The binder covers a largely helical patch of SpeD, a protein from Caudoviricetes, and extends onto the loops and strands beside it.

Target sequence: MKHVLFNLKDCLPCNCGSTLLDDEEFVKETLIEAAKIGKLEVLKVETHKFDPQGVTGFALLAESHISIHTWPEDNLARCDLFSCNPDTDYKAVINYMQGRFNSAEVKRWSCNRS

Starting minibinder, 89 residues: GRRREEEFLRLPQRIRDALVKLFEDSEKFAKLPAEYSEMFSNLKQAFAYIARGRRKEALKKLEEVKKYTDNPDIREVYERAKKVAEELN

Predicted starting complex, target first:
């Protein structure tokens, strides 16, 4: 049972000049797909868009969760992945999310929560 | 945030247009199986470094993508990204 914290740093705005970190639907879709890539069953995904900016997202998974909090003004997302499923592909989830948000750098921490 | 956006806008129009096309053409790779997730991550990191004018860092990330160029779709995007990175400065 592992808990991974990861920060997606230096996220580039999208090609159209908008920031993906402030796009609530994009965040929701990314969490759904990240869970699938991590071999995790999605139960529910909820998001909230803040004023003036920022999105919080939470994916409730069968034995796990993925969460994200975005700071578009800092080109930063703070995320975690907690899983009781030993088959969880943590690296694939992090790689996918890094690619989706165009992040140049990821800082990560992990701990065993047995 | 605003500082990194300014770095992109200072790139020549030709480089900016090439990056937009690279982002568009790589979106299909988001749907590849998990075994390609490292390739996808490194490719997008290379684009981010190109956007910041960071030639050496971009080329370093592209070396990790090079391992997947037996796939012709990945090779095509890799070669274009490498050319754009080499044209920085």
């Amino acid at each position: 049972m592992k808990h991974v914290l990861f920060n997606l740093k230096d996220c580039l705005p999208c090609n159209c000049g908008s920031t993906l970190l402030d796009d609530e639907e994009f965040v929701k879709e990314t969490l759904i797909e990240a869970a699938k890539i991590g071999k995790l069953e999605v139960l529910k995904v909820e998001t909230h868009k803040f004023d003036p900016q920022g999105v919080t997202g939470f994916a409730l998974l069968a034995e796990s969760h993925i969460s994200i909090h975005t700071w578009p003004e800092d080109n930063l997302a703070r995320c975690d992945l907690f899983s009781c499923n030993p088959d969880t592909d943590y690296k694939a989830v992090i790689n996918y999310m890094q690619g989706r948000f165009n992040s140049a750098e990821v800082k990560r921490w992990s701990c065993n929560r047995s | 945030g605003r500082r990194r956006e300014e770095e992109f806008l200072r790139l020549p129009q030709r480089i900016r247009d090439a990056l937009v096309k690279l982002f568009e053409d790589s979106e299909k790779f988001a749907k590849l199986p998990a075994e390609y997730s490292e390739m996808f991550s490194n490719l997008k990191q290379a684009f981010a470094y190109i956007a910041r004018g960071r030639r050496k860092e971009a080329l370093k990330k592209l070396e990790e993508v090079k391992k997947y160029t037996d796939n012709p779709d990945i090779r095509e995007v890799y070669e274009r990204a490498k050319k754009v990175a080499e044209e920085l400065n």

The binder's third helix supplies most of the contacts, running along the target helix that bears A92, N95, Y96 and G99 and reaching target loop residues D10, L12 and N102. All structures here are computed, and each change in binding reflects how a model rates the variant's interface, not a measurement.

Round 1. How does predicted affinity change with F23W?

Prediction: It falls sharply. In binder helix 2, F23 rests against target L12, N15 and N102. With tryptophan the model cannot place the binder reliably, suggesting that the double ring is too large for this niche.

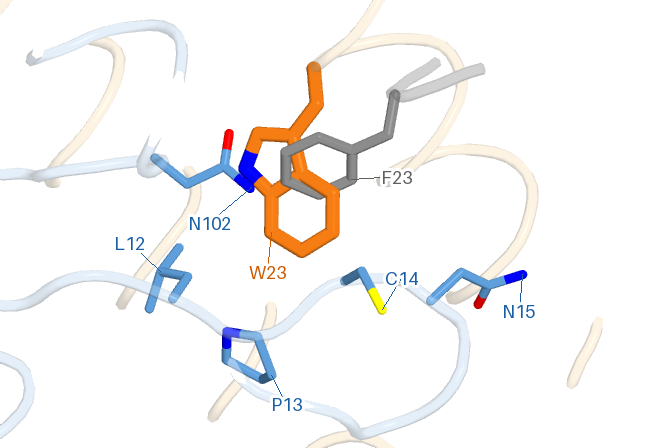
F23W near target L12, N15 and N102, with the old side chain gray, the new one orange and target residues blue. Here and below, any dashes link polar atoms that lie close in one sampled model; the text counts only contacts that most of the models share.

Round 2. Is the R52I variant expected to out-bind the best design so far?

Prediction: No, it falls far short. R52, in binder helix 3, lies against target D10 and hydrogen-bonds to its backbone. Isoleucine offers neither a side-chain donor nor a positive charge, which may be why no dependable complex emerges.

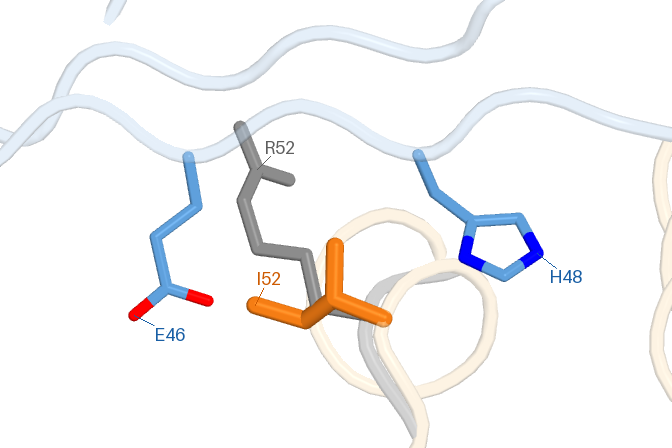
R52I with target E46 and H48, the old binder overlaid on the new pose.

Round 3. Does F40Y make a better or a worse binder in the model?

Prediction: A better binder, and F40Y is carried forward. Both rings sit against target Y96 and G99 from the middle of helix 3, while binder E38 loses its salt bridge to target K91. The hydroxyl may suit a partly exposed site, but the contacts do not explain the gain.

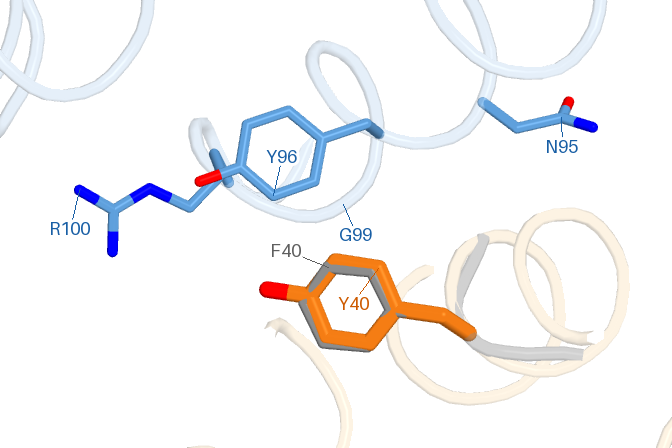
F40Y beside target N95, Y96, G99 and R100.

Round 4. What happens to predicted affinity with S37T?

Prediction: It drops steeply. Serine, in binder helix 3, nestles against target A92 and N95 and hydrogen-bonds to the latter. Threonine keeps a hydroxyl, yet the docking becomes uncertain, so its extra methyl probably crowds a close fit.

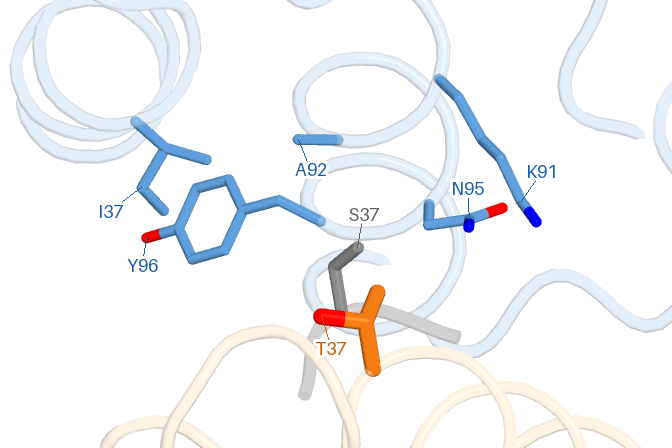
S37T among target A92, N95 and Y96.

Round 5. Can the K44R variant beat the best design so far in predicted binding?

Prediction: No, it trails by a wide margin. From helix 3, K44 lies over target G99 and hydrogen-bonds to that residue's backbone and to target N102. Arginine preserves the charge but gives no trustworthy placement, perhaps because its broad tip cannot match lysine's geometry.

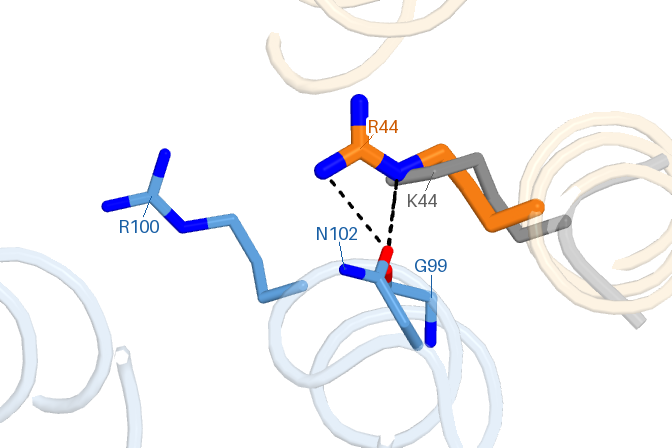
K44R near target G99, R100 and N102.

Round 6. Would you expect a better or a worse binder from A34Q+Q45I+A51M?

Prediction: A worse binder. All three sites are in helix 3, and the binder docks differently. Position 34 loses its faint contact with the target, 45 moves from target Q98 and A104 to H48, and 51 moves from target L12 to H69 and W71. The new hydrophobic side chains may favor another surface, though no single substitution can be blamed.

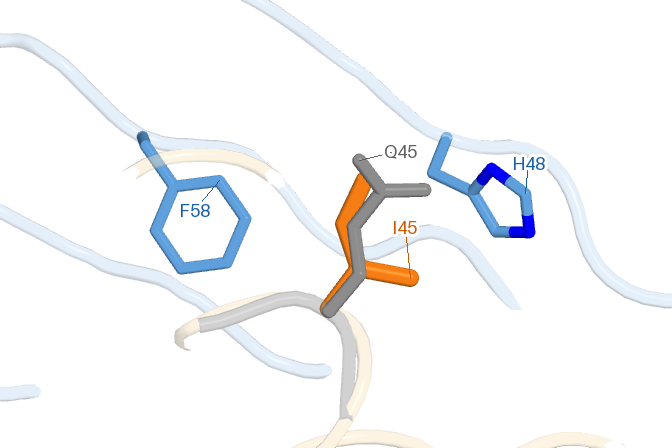
Q45I with target H48 and F58, the old binder overlaid on the new pose.

Round 7. What change in predicted affinity follows K44L?

Prediction: A large fall. Leucine cannot make lysine's hydrogen bonds to target G99 and N102, and the model settles on no clear arrangement. Hydrocarbon packing alone seems insufficient here.

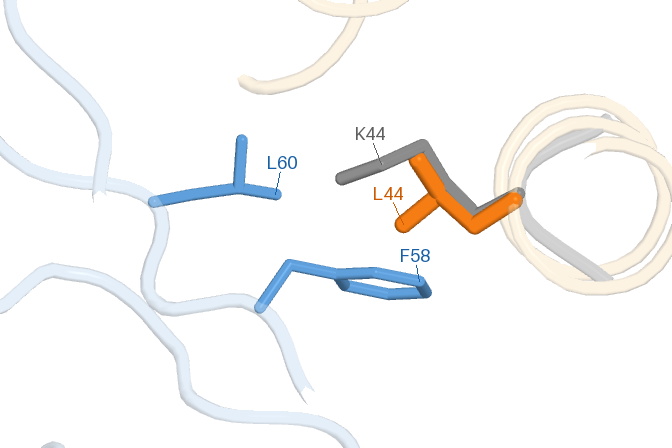
K44L with target F58 and L60, the old binder overlaid on the new pose.

Round 8. In the model, can the S37F variant out-bind the best design so far?

Prediction: No, it does far worse. Phenylalanine removes the hydroxyl that bonds to target N95 and adds a ring where the helices approach closely. The binder's position becomes doubtful, consistent with a lack of room.

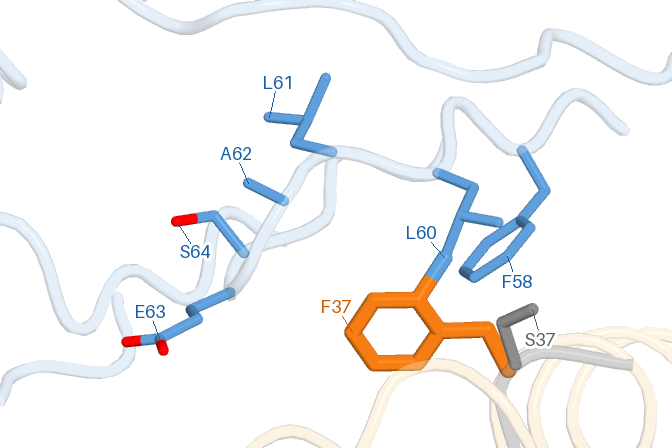
S37F with target F58, L60 and L61, the old binder overlaid on the new pose.

Round 9. Is V20K+A48N+T69I predicted to give a better or a worse binder?

Prediction: A far better binder, and all three substitutions are kept. In helix 3, A48 only grazes target L12, N102 and A104, whereas N48 hydrogen-bonds to the backbones of target D10 and N102 and rests on A104. In helix 2, K20 gives up valine's contact with target N15, and loop position 69 has no lasting contact either way. Binder R52 also loses a salt bridge to target D10. The asparagine's bonds are the likeliest source of the gain, although A48N is not tested alone.

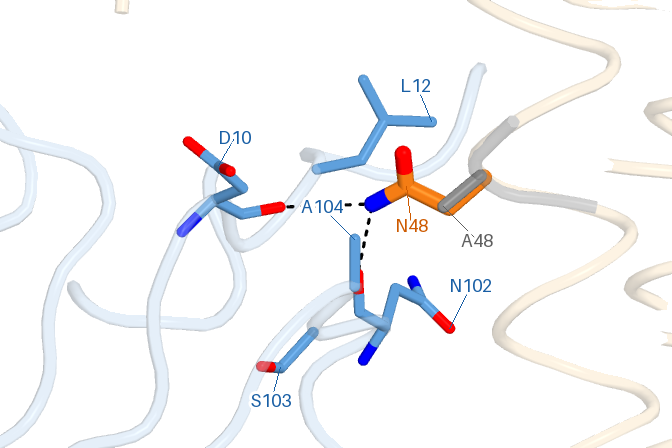
A48N among target D10, L12, N102 and A104.

Round 10. How does predicted affinity respond to L32Y+E38N+N48W?

Prediction: It plunges. Beforehand, binder loop residue L32 merely brushes target I37, and E38 brushes target K91 and N95. The variant lacks a reliable binding mode, plausibly because tryptophan cannot reproduce N48's backbone bonds, though the other substitutions may contribute.

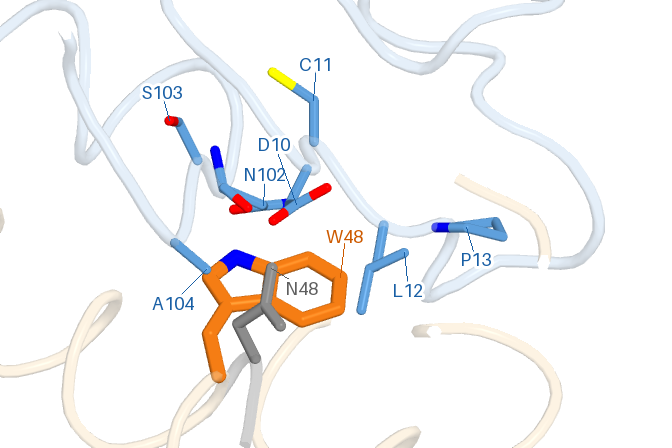
N48W near target D10, L12, N102 and A104.

Round 11. Is the A34K+S37F+S41Y variant predicted to surpass the best design so far?

Prediction: No, it lags far behind. Three small helix 3 residues facing the target around A92 and N95 become bulky, and no convincing complex results. S37F is already damaging alone in round 8, so the effect of the other two is unclear.

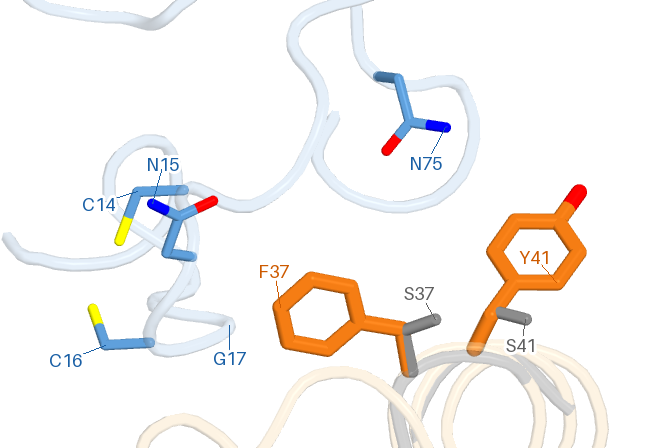
S37F+S41Y with target C14, N15 and N75, the old binder overlaid on the new pose.

Round 12. Does K44E yield a better or a worse modelled binder?

Prediction: A much worse binder. Glutamate cannot donate lysine's hydrogen bonds to target G99 and N102, and its negative charge probably sits poorly near a backbone carbonyl. The binder's placement is left unresolved.

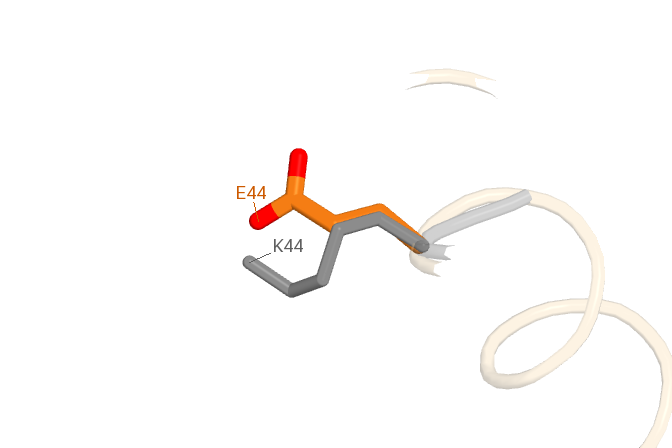
K44E, with no target residue near enough to be drawn.

Round 13. What does K20V do to predicted affinity?

Prediction: It holds about steady, and K20 stays. The restored valine just skims target N15, and binder G1 gains a backbone hydrogen bond to target P72. Position 20 therefore seems to account for little of the gain in round 9.

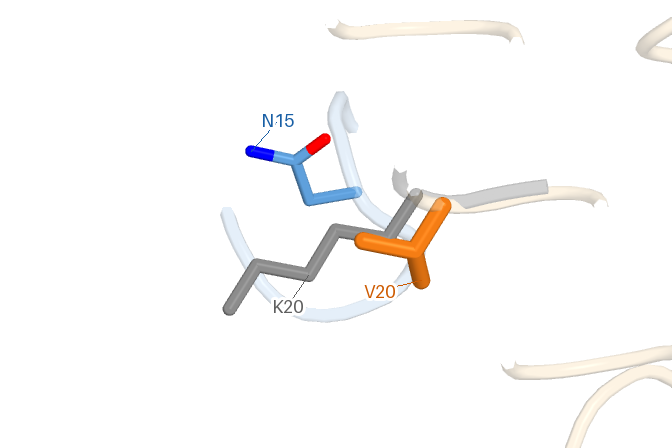
K20V beside target N15.

Round 14. Can the F8Y+Y40M+N48D variant be expected to out-bind the best design so far?

Prediction: No, it falls far short. F8, in helix 1, has no stable target contact, but Y40 spreads across target Y96, G99 and R100. Methionine gives up that flat ring, while aspartate at 48 lacks asparagine's donor and brings negative charge near target D10. Either could explain why the docking is unreliable.

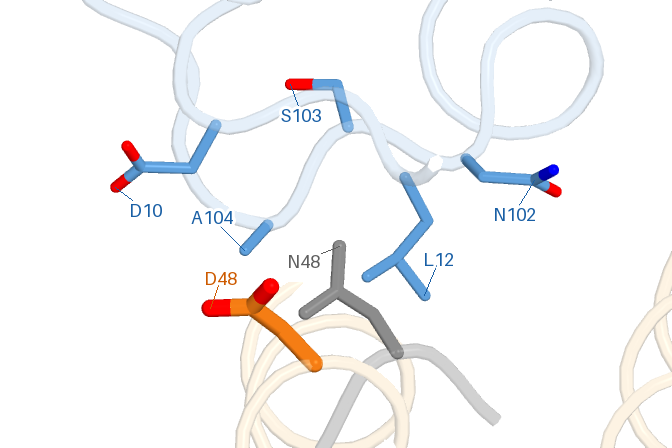
N48D near target D10, N102 and A104.

Round 15. Is the binder predicted to be better or worse with F23Y+L32F+S37Y?

Prediction: Far worse. Larger side chains replace those meeting target N102, I37 and N95, respectively, and the model finds no assured fit. S37Y is the main suspect, given the other enlargements of that serine, but it is not isolated.

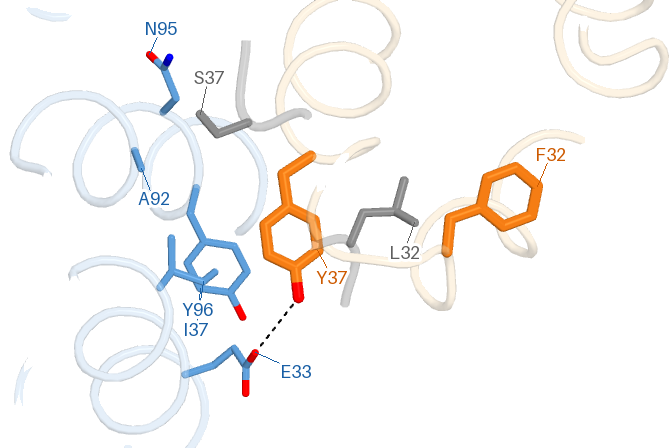
L32F+S37Y near target I37, A92, N95 and Y96.

Round 16. What is the effect of K20I+L32Q+E38F on predicted affinity?

Prediction: It falls heavily. The original residues touch the target lightly at most, so their contacts do not explain why the modelled complex becomes uncertain.

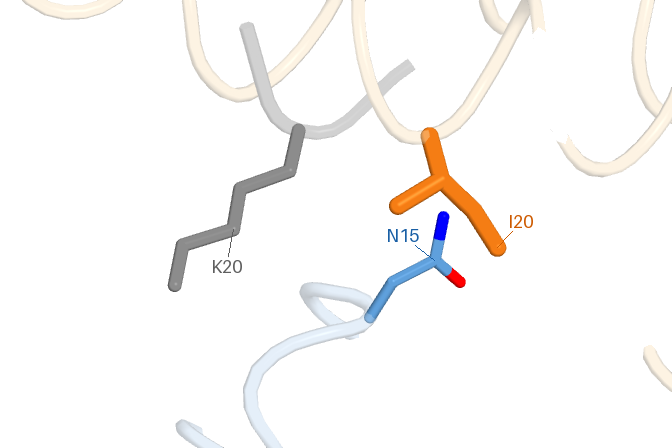
K20I beside target N15.

Round 17. Does the A30M+S41M+N48R variant out-bind the best design so far in the model?

Prediction: No, it is far weaker. A30, in helix 2, grazes target I37, Y96 and R100, S41 sits against target N95, and N48 bridges target D10 and N102. With all three lengthened, no credible placement appears, possibly through crowding or loss of the asparagine's bonds.

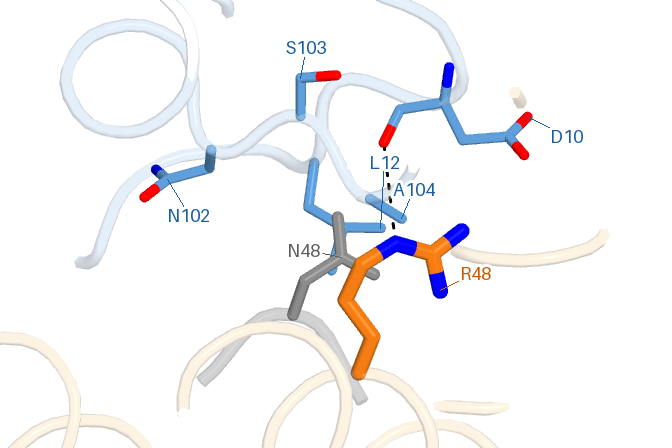
N48R among target D10, L12, N102 and A104.

The best design overall is the round 9 variant, which carries V20K+F40Y+A48N+T69I. Its interface is modelled with confidence, and it is predicted to bind far better than the start.

Final sequence: GRRREEEFLRLPQRIRDALKKLFEDSEKFAKLPAEYSEMYSNLKQAFNYIARGRRKEALKKLEEVKKYIDNPDIREVYERAKKVAEELN

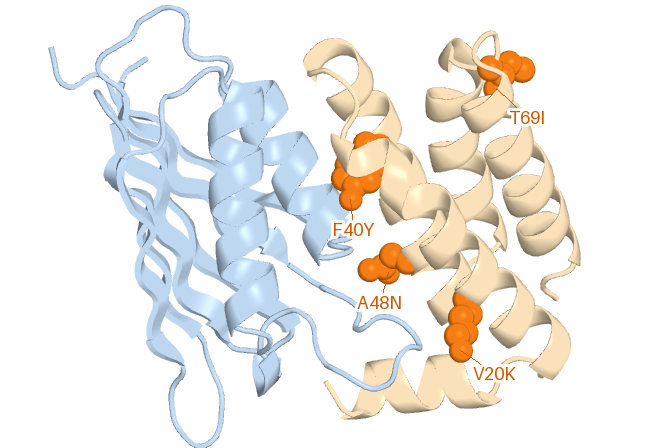
The whole final complex, with the target pale blue, the binder pale orange and side chains that differ from the start as orange spheres.

Against SpeD, the predictions favor a binder helix whose interface is carried by positions 37, 40, 44 and 48. They prefer a small serine at 37, bonding to target N95, and tyrosine over phenylalanine at 40, covering target Y96, G99 and R100. Lysine at 44 and, by inference, asparagine at 48 supply hydrogen bonds to the target backbone at G99, D10 and N102. Outside this group, binder F23 and R52 each fare far better than the one replacement tested alone, while position 20 accepts lysine or valine.

The predictions argue against enlarging binder position 37, placing tryptophan at 23, or exchanging K44, even for arginine. Bulky residues at 41 and bulky or charged ones at 48 also look risky, though they appear only alongside other substitutions.